# Side-chain substitutions in a nanobody designed against a cupin domain

The target is an (S)-ureidoglycine aminohydrolase cupin domain-containing protein from Gammaproteobacteria.

Target sequence: MNIKQIEDVVSFSRSGVEPAHETVSHEKVLSGEYKSATWLHFSDEQRGFISGEWEAGACRESFASEQDEFCHILDGHVRLTDDQGNSVQYGPGESFVIPAGFSGVWENIGTVKKLFVIA

Starting nanobody, numbered sequentially along the chain: EVQLVESGGGVVQPGGSLRLSCAASGFSLSDYSSYWYRQAAGIERELIASITRDGDTDYVDSVKGRFTISRDNSENTMYLQMNSLRAEDTGLYYCASGKSSRYLVYLGLGLYWGQGTLVTVSS

The predicted pose of the binder on its target:
Amino acid sequence: MNIKQIEDVVSFSRSGVEPAHETVSHEKVLSGEYKSATWLHFSDEQRGFISGEWEAGACRESFASEQDEFCHILDGHVRLTDDQGNSVQYGPGESFVIPAGFSGVWENIGTVKKLFVIA
Amino acid sequence: EVQLVESGGGVVQPGGSLRLSCAASGFSLSDYSSYWYRQAAGIERELIASITRDGDTDYVDSVKGRFTISRDNSENTMYLQMNSLRAEDTGLYYCASGKSSRYLVYLGLGLYWGQGTLVTVSS
Repeated sequence: MNIKQIEDVVSFSRSGVEPAHETVSHEKVLSGEYKSATWLHFSDEQRGFISGEWEAGACRESFASEQDEFCHILDGHVRLTDDQGNSVQYGPGESFVIPAGFSGVWENIGTVKKLFVIA
Repeated sequence: EVQLVESGGGVVQPGGSLRLSCAASGFSLSDYSSYWYRQAAGIERELIASITRDGDTDYVDSVKGRFTISRDNSENTMYLQMNSLRAEDTGLYYCASGKSSRYLVYLGLGLYWGQGTLVTVSS
């Protein structure tokens, strides 16, 4: 076990990470193509722990979750709908976990920015 | 030792077909989602097709209706059937598998990778 020091602590606000930009266009994108930006701040591929920031414009995308994902909304509003049609909305300051096995639709109501952790 | 090995690439005329294979060893493809990516010269690698553990598939618009991803768990191999090939489909095709998310998969993060197989579509 390697002992870590302060210089190994990763700050999202101080890291200087540049976002990766994508234009997302596939059949599960129900709203047509959208653009996203992803800041990958920490990745431990050996343990499968990944965290960062994600921002995207208005979109509506069908998905099935295979990992647990923690989300914290920084800006904008998200509607999450399950396969039975039940919905919930989350806005700035709210946190939630999408558990592995969830299947449904993620919707950005306008532009959304969030923190995420996947494990 | 985890390994993914692509095969089936080659030279084909426009309108033709190819079937790519990706044989996995050291892990079971049934445990993870799996993906095909391609990279044309001078362009960043792009995700083009995915298949979940439960067999649900997804495709980017540029290949939808022409390409089909599939998996044979008994052979621990996945496939990409490519029909109606176009010159713009020319590139190096990679298979990948592992833990990822819908955002990170576009970046190819969290995945084990093959070495690629070349597809050339030329008249």

All structures and binding outcomes here are computed, and none has been checked by experiment.

## Step 1: D58S and Y103S

D58S in CDR2 and Y103S in CDR3, when placed in the starting nanobody, leave predicted binding about where it was. Neither sequence has a reliably modelled position on the target, so contacts cannot be compared. The start remains the parent sequence, the best design so far and the basis for the next step.

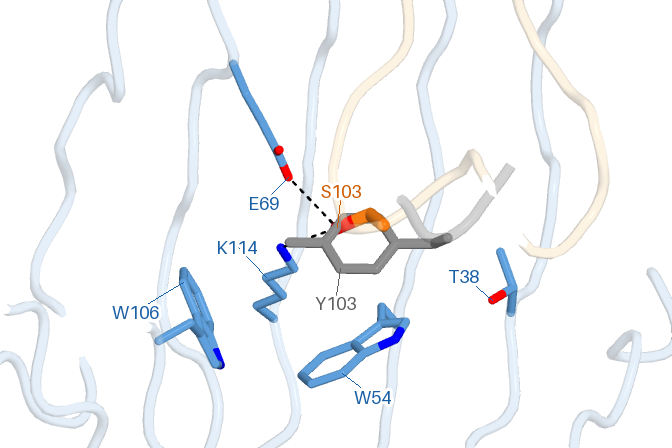
Y103S, with the old side chain in gray, the new one in orange, and target residues including W54, E69 and K114 in blue. These views use one predicted model apiece and draw its polar contacts as dashes; only those that persist from model to model count as bonds in the text.

## Step 2: T52K and R102H

Once T52K in CDR2 and R102H in CDR3 are in the sequence, predicted affinity is essentially unchanged. The nanobody's placement is still too uncertain to interpret, and neither substitution is kept.

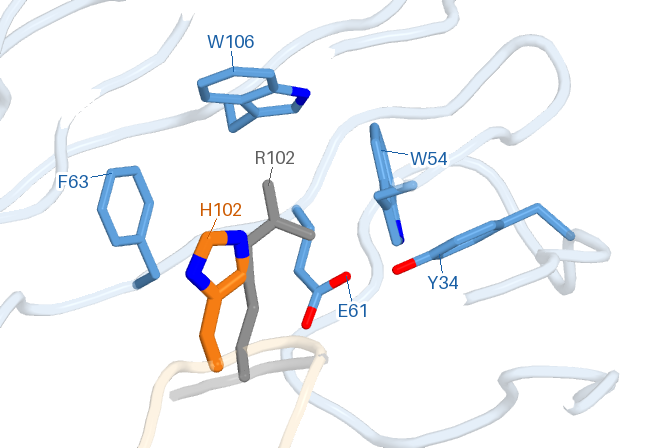
R102H with target W54, E61, F63 and W106.

## Step 3: L109Y

Following L109Y in CDR3, the nanobody is predicted to bind more tightly. A defined complex emerges, with Y109 resting against target L40. The broad ring may cover this hydrophobic side chain better than leucine does, although one contact hardly explains the settling of a whole interface. L109Y is carried forward.

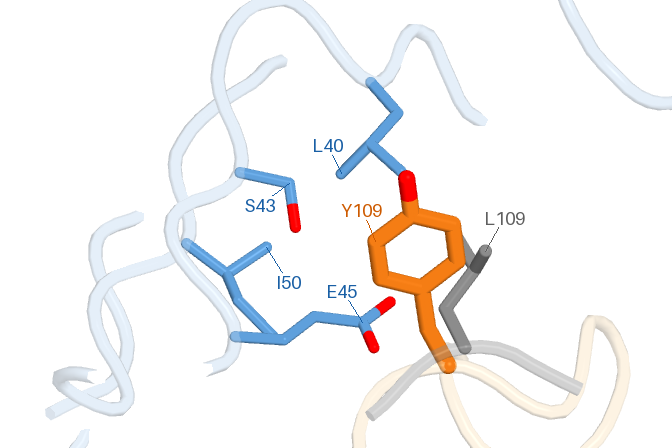
L109Y with target L40, S43, E45 and I50.

## Step 4: D58S, S100N and Y109L

These substitutions, when placed in the parent sequence, shift predicted binding unfavorably. In the parent, D58 hydrogen-bonds to target H26 and the backbone of target E27, and S100 to target E66. The variant has no dependable binding geometry. Undoing step 3 could account for that by itself, so the other two substitutions cannot be judged. None is kept.

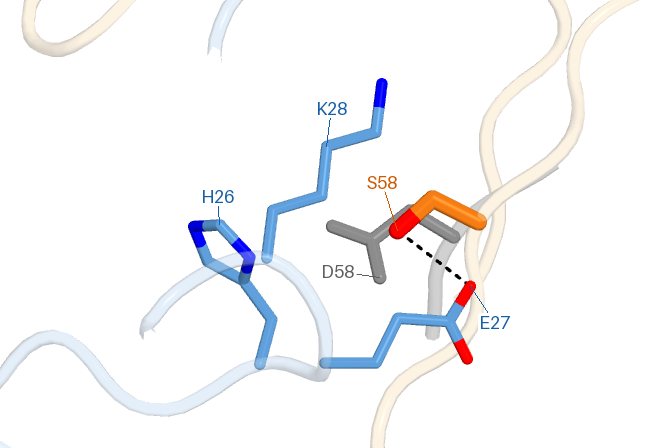
D58S with target H26, E27 and K28.

## Step 5: R102W and Y109I

Once R102W and Y109I are in the sequence, affinity is expected to be higher. R102 forms a salt bridge with target E61, but lies against the target's aromatic F63 and W106 and near its positive K114. Tryptophan gives up the salt bridge, keeps the packing and adds target W54, suggesting that a neutral ring suits this site better.

I109 still touches target L40 and also reaches target I50, which binder L104 releases. Both substitutions enter the parent sequence.

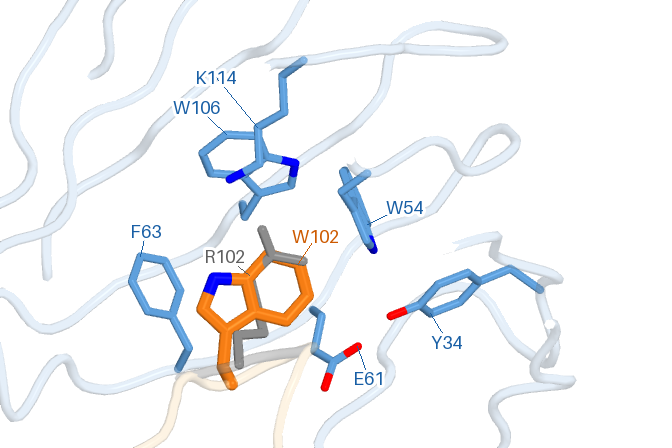
R102W with target W54, E61, F63, W106 and K114.

## Step 6: Y103H and L107Q

Following Y103H and L107Q, the modelled nanobody binds more tightly. The smaller H103 preserves tyrosine's hydrogen bonds to target E69 and K114 and its packing against target W54 and F116. Q107 keeps only target E22 of leucine's three partners, losing A20 and T38.

Elsewhere, binder D58 gains a salt bridge to target K28, while binder Y106 loses contact with target V24 and E61. These mixed changes single out no cause. Both substitutions are retained.

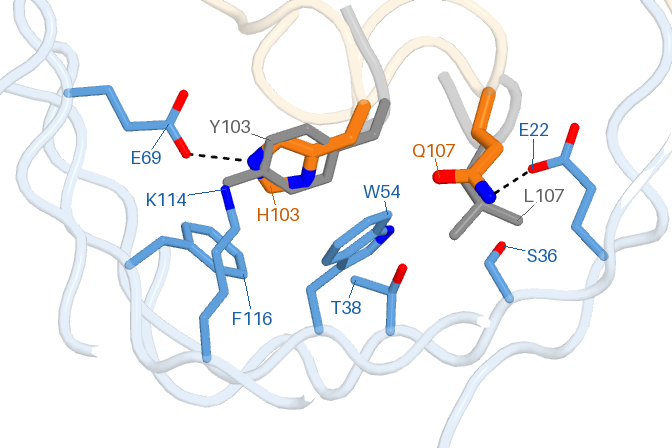
Y103H and L107Q with target E22, T38, W54, E69, K114 and F116.

## Step 7: S33I and Y106F

Placing S33I and Y106F in the parent sequence shifts predicted binding sharply for the worse. In CDR1, S33 hydrogen-bonds to target E66, whereas isoleucine merely lies against target E66 and Q67. Putting hydrocarbon beside a carboxylate is a plausible cost. F106 touches target H26 as tyrosine does, though its missing hydroxyl may also matter. The pair is dropped.

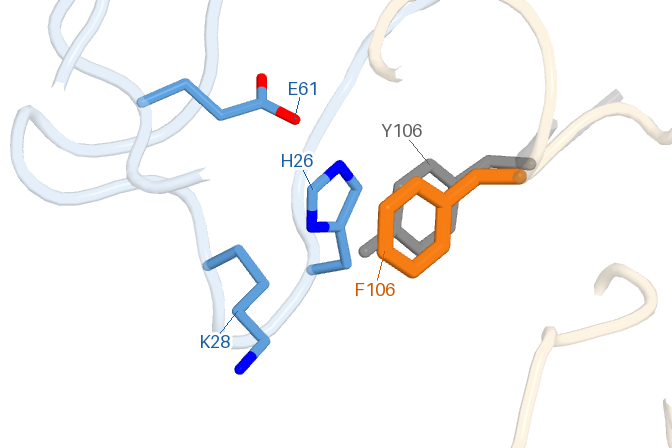
Y106F with target H26, K28 and E61.

## Step 8: K99R, Q107L and I109Y

With K99R, Q107L and I109Y in the sequence, computed affinity is higher. K99 contacts target G48 and Q67, while R99 lies along target Q67 and E66, whose acidity may suit its guanidinium group. L107 recovers target A20 and T38, and Y109 stays against target L40.

The nanobody also repositions, so binder L47 and D58 hydrogen-bond to target H26 and the salt bridge to target K28 disappears. Credit cannot be divided among the three substitutions, and all are carried forward.

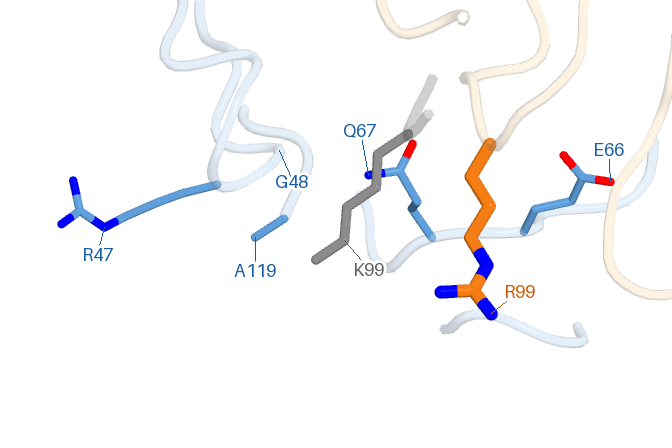
K99R with target G48, E66 and Q67.

## Step 9: D58S, S100R and H103N

Following these substitutions, the nanobody is predicted to bind far less tightly. In the parent, D58 holds the target's H26–K28 loop, H103 bonds to target E69 and K114, and S100 only grazes the surface. The variant cannot be placed reliably, perhaps because two polar anchors change at once or because the arginine fits poorly. The parent sequence stands.

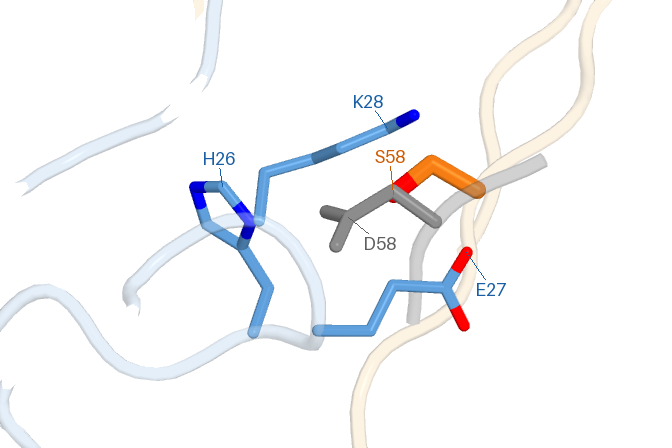
D58S with the target loop residues H26, E27 and K28.

## Step 10: D58S and W102R

D58S and W102R, introduced into the parent sequence, cause a large unfavorable shift in predicted binding. S58 still touches target E27 and K28 but makes none of aspartate's hydrogen bonds. R102 regains the salt bridge to target E61, loses target W54 and again approaches target K114. This agrees with step 5 in favoring tryptophan, though neither step isolates it. Both substitutions are discarded.

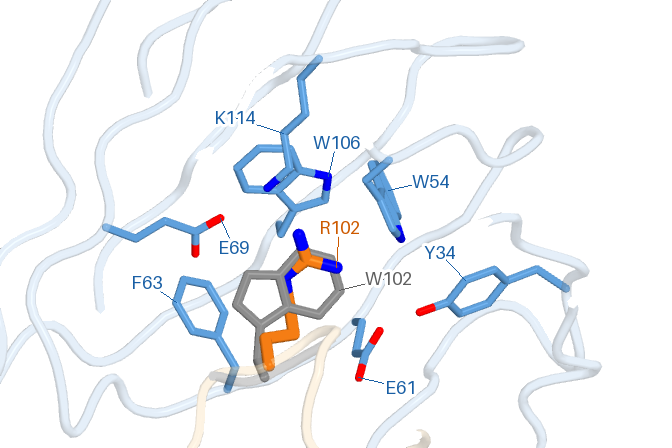
W102R with target W54, E61, F63, W106 and K114.

## Step 11: L104Y

Once L104Y is in the sequence, predicted affinity is far lower. Leucine sits on a hydrophobic patch of target I50, F116 and I118. Tyrosine leaves I50 and extends to target W54, E69 and K114, hydrogen-bonding to the last two. Binder H103 already engages these residues, so the larger ring may crowd an occupied site. Farther away, binder L47 loses its hold on target H26. Leucine stays.

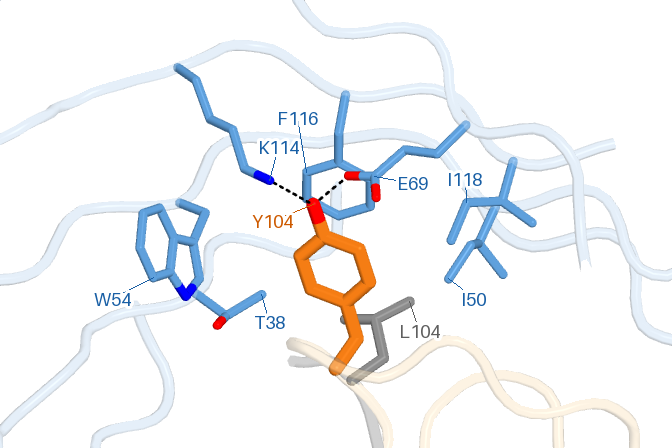
L104Y with target I50, W54, E69, K114, F116 and I118.

## Step 12: S33H and H103Q

Following S33H and H103Q, much weaker binding is expected. H33 preserves the hydrogen bond to target E66 and adds packing there. Q103 keeps target W54 and the bond to target K114, but loses the bond to target E69 and the packing against K114 and F116. Position 103 thus looks the likelier source of the decline, although extra bulk at 33 may contribute. Neither substitution is kept.

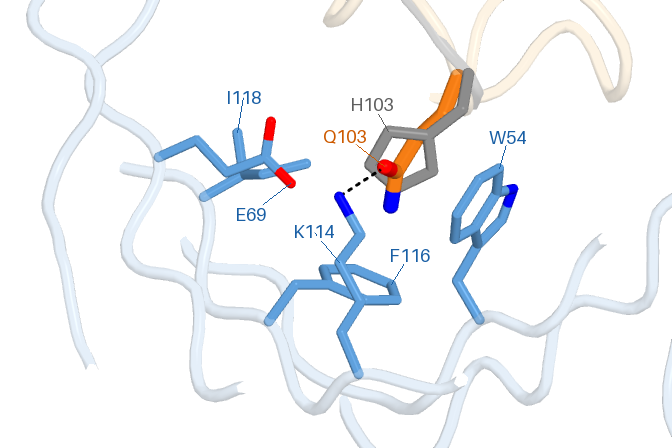
H103Q with target W54, E69, K114 and F116.

## Step 13: S28T, D58S and R99K

These three substitutions, when placed in the parent sequence, move modelled binding unfavorably. Binder position 28 makes no lasting contact as either residue. S58 forfeits the hydrogen bonds to the target loop, and K99 keeps target Q67 but not E66. Binder L47 and V60 also lose their backbone bonds to target H26. The cost may be shared, and the parent is unchanged.

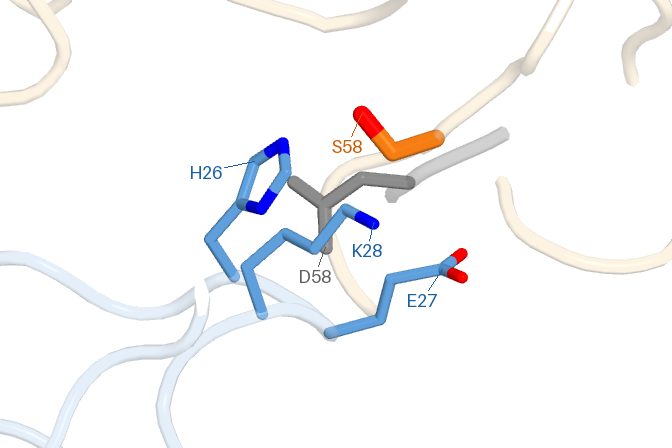
D58S beside target H26, E27 and K28.

## Step 14: L107N and Y109M

With L107N and Y109M in the sequence, computed affinity is much lower. L107 covers target A20, E22 and T38, whereas asparagine only brushes E22. M109 keeps target L40 and takes over A20 and T38, but the nanobody shifts and binder L47 and D58 lose their bonds to target H26. Reaching the same surface from another position apparently does not compensate. The pair is set aside.

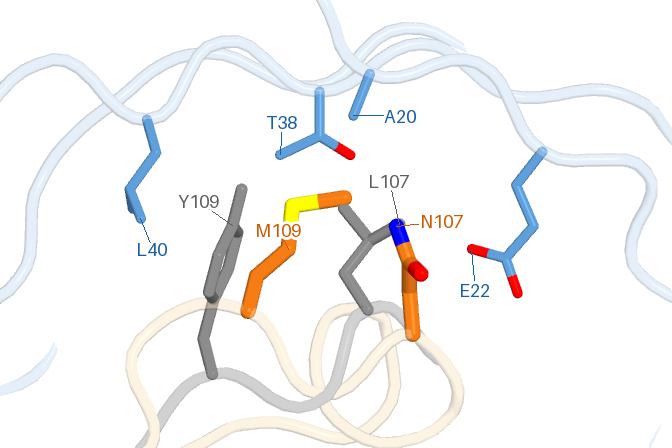
L107N and Y109M with target A20, E22, T38 and L40.

## Step 15: G110E

Following G110E in CDR3, the nanobody is predicted to bind much less tightly. Glycine scarcely meets target E45, while glutamate lies against target I50 and hydrogen-bonds to target Q67. The added contacts do not explain the loss. A charge beside hydrophobic I50 may be costly, or the loop may need glycine's backbone freedom. Glycine is retained.

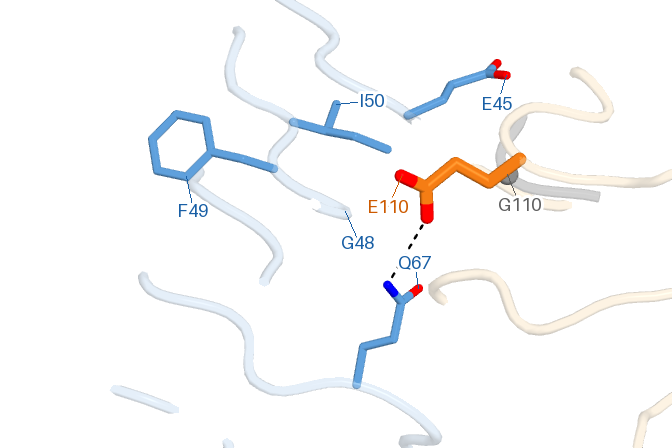
G110E with target E45, I50 and Q67.

## Step 16: D58S and H103F

D58S and H103F, placed in the parent sequence, shift predicted binding unfavorably. Phenylalanine keeps histidine's packing and adds target I118, but cannot hydrogen-bond to target E69 or K114. Binder W102 picks up a bond to E69, while S58 again lacks the bonds to the target loop. Lost polar contacts at either site could outweigh the gains, and neither substitution is adopted.

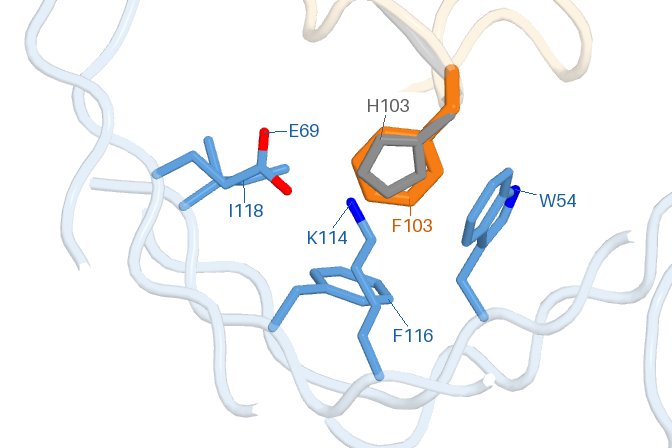
H103F with target W54, E69, K114, F116 and I118.

## The resulting nanobody

The best design is that of step 8. It differs from the start by K99R, R102W, Y103H and L109Y, and is predicted to bind far better, through a confidently modelled interface.

Final sequence: EVQLVESGGGVVQPGGSLRLSCAASGFSLSDYSSYWYRQAAGIERELIASITRDGDTDYVDSVKGRFTISRDNSENTMYLQMNSLRAEDTGLYYCASGRSSWHLVYLGYGLYWGQGTLVTVSS

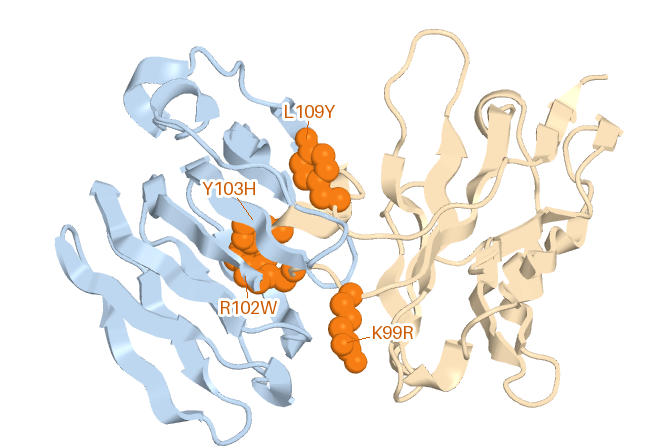
The final complex, with the target in pale blue, the nanobody in pale orange, and side chains that differ from the start as orange spheres.

## What this target wants from a binder

The predictions favor a CDR3 that lays rings and leucines against the target's strands. Binder W102 suits the aromatic group of target W54, F63 and W106. Position 103 does best with a ring that also hydrogen-bonds to target E69 and K114, as histidine does. Binder L104 covers target I50, F116 and I118, binder L107 covers target A20, E22 and T38, and binder Y109 meets target L40, where isoleucine also appears workable.

Polar residues are favored against the target's loops, with binder S33 and R99 at target E66 and binder D58 at target H26–K28. The nanobody's framework adds support through L47, V60, D61 and K64.

The models disfavor tyrosine at 104 and glutamate at 110, despite their new hydrogen bonds, and rank leucine below tyrosine at 109. Less certainly, because the evidence comes from combined substitutions, they discourage serine at 58, bulk at 33, arginine at 102, asparagine at 107, and giving up either the ring or the hydrogen bonds at 103.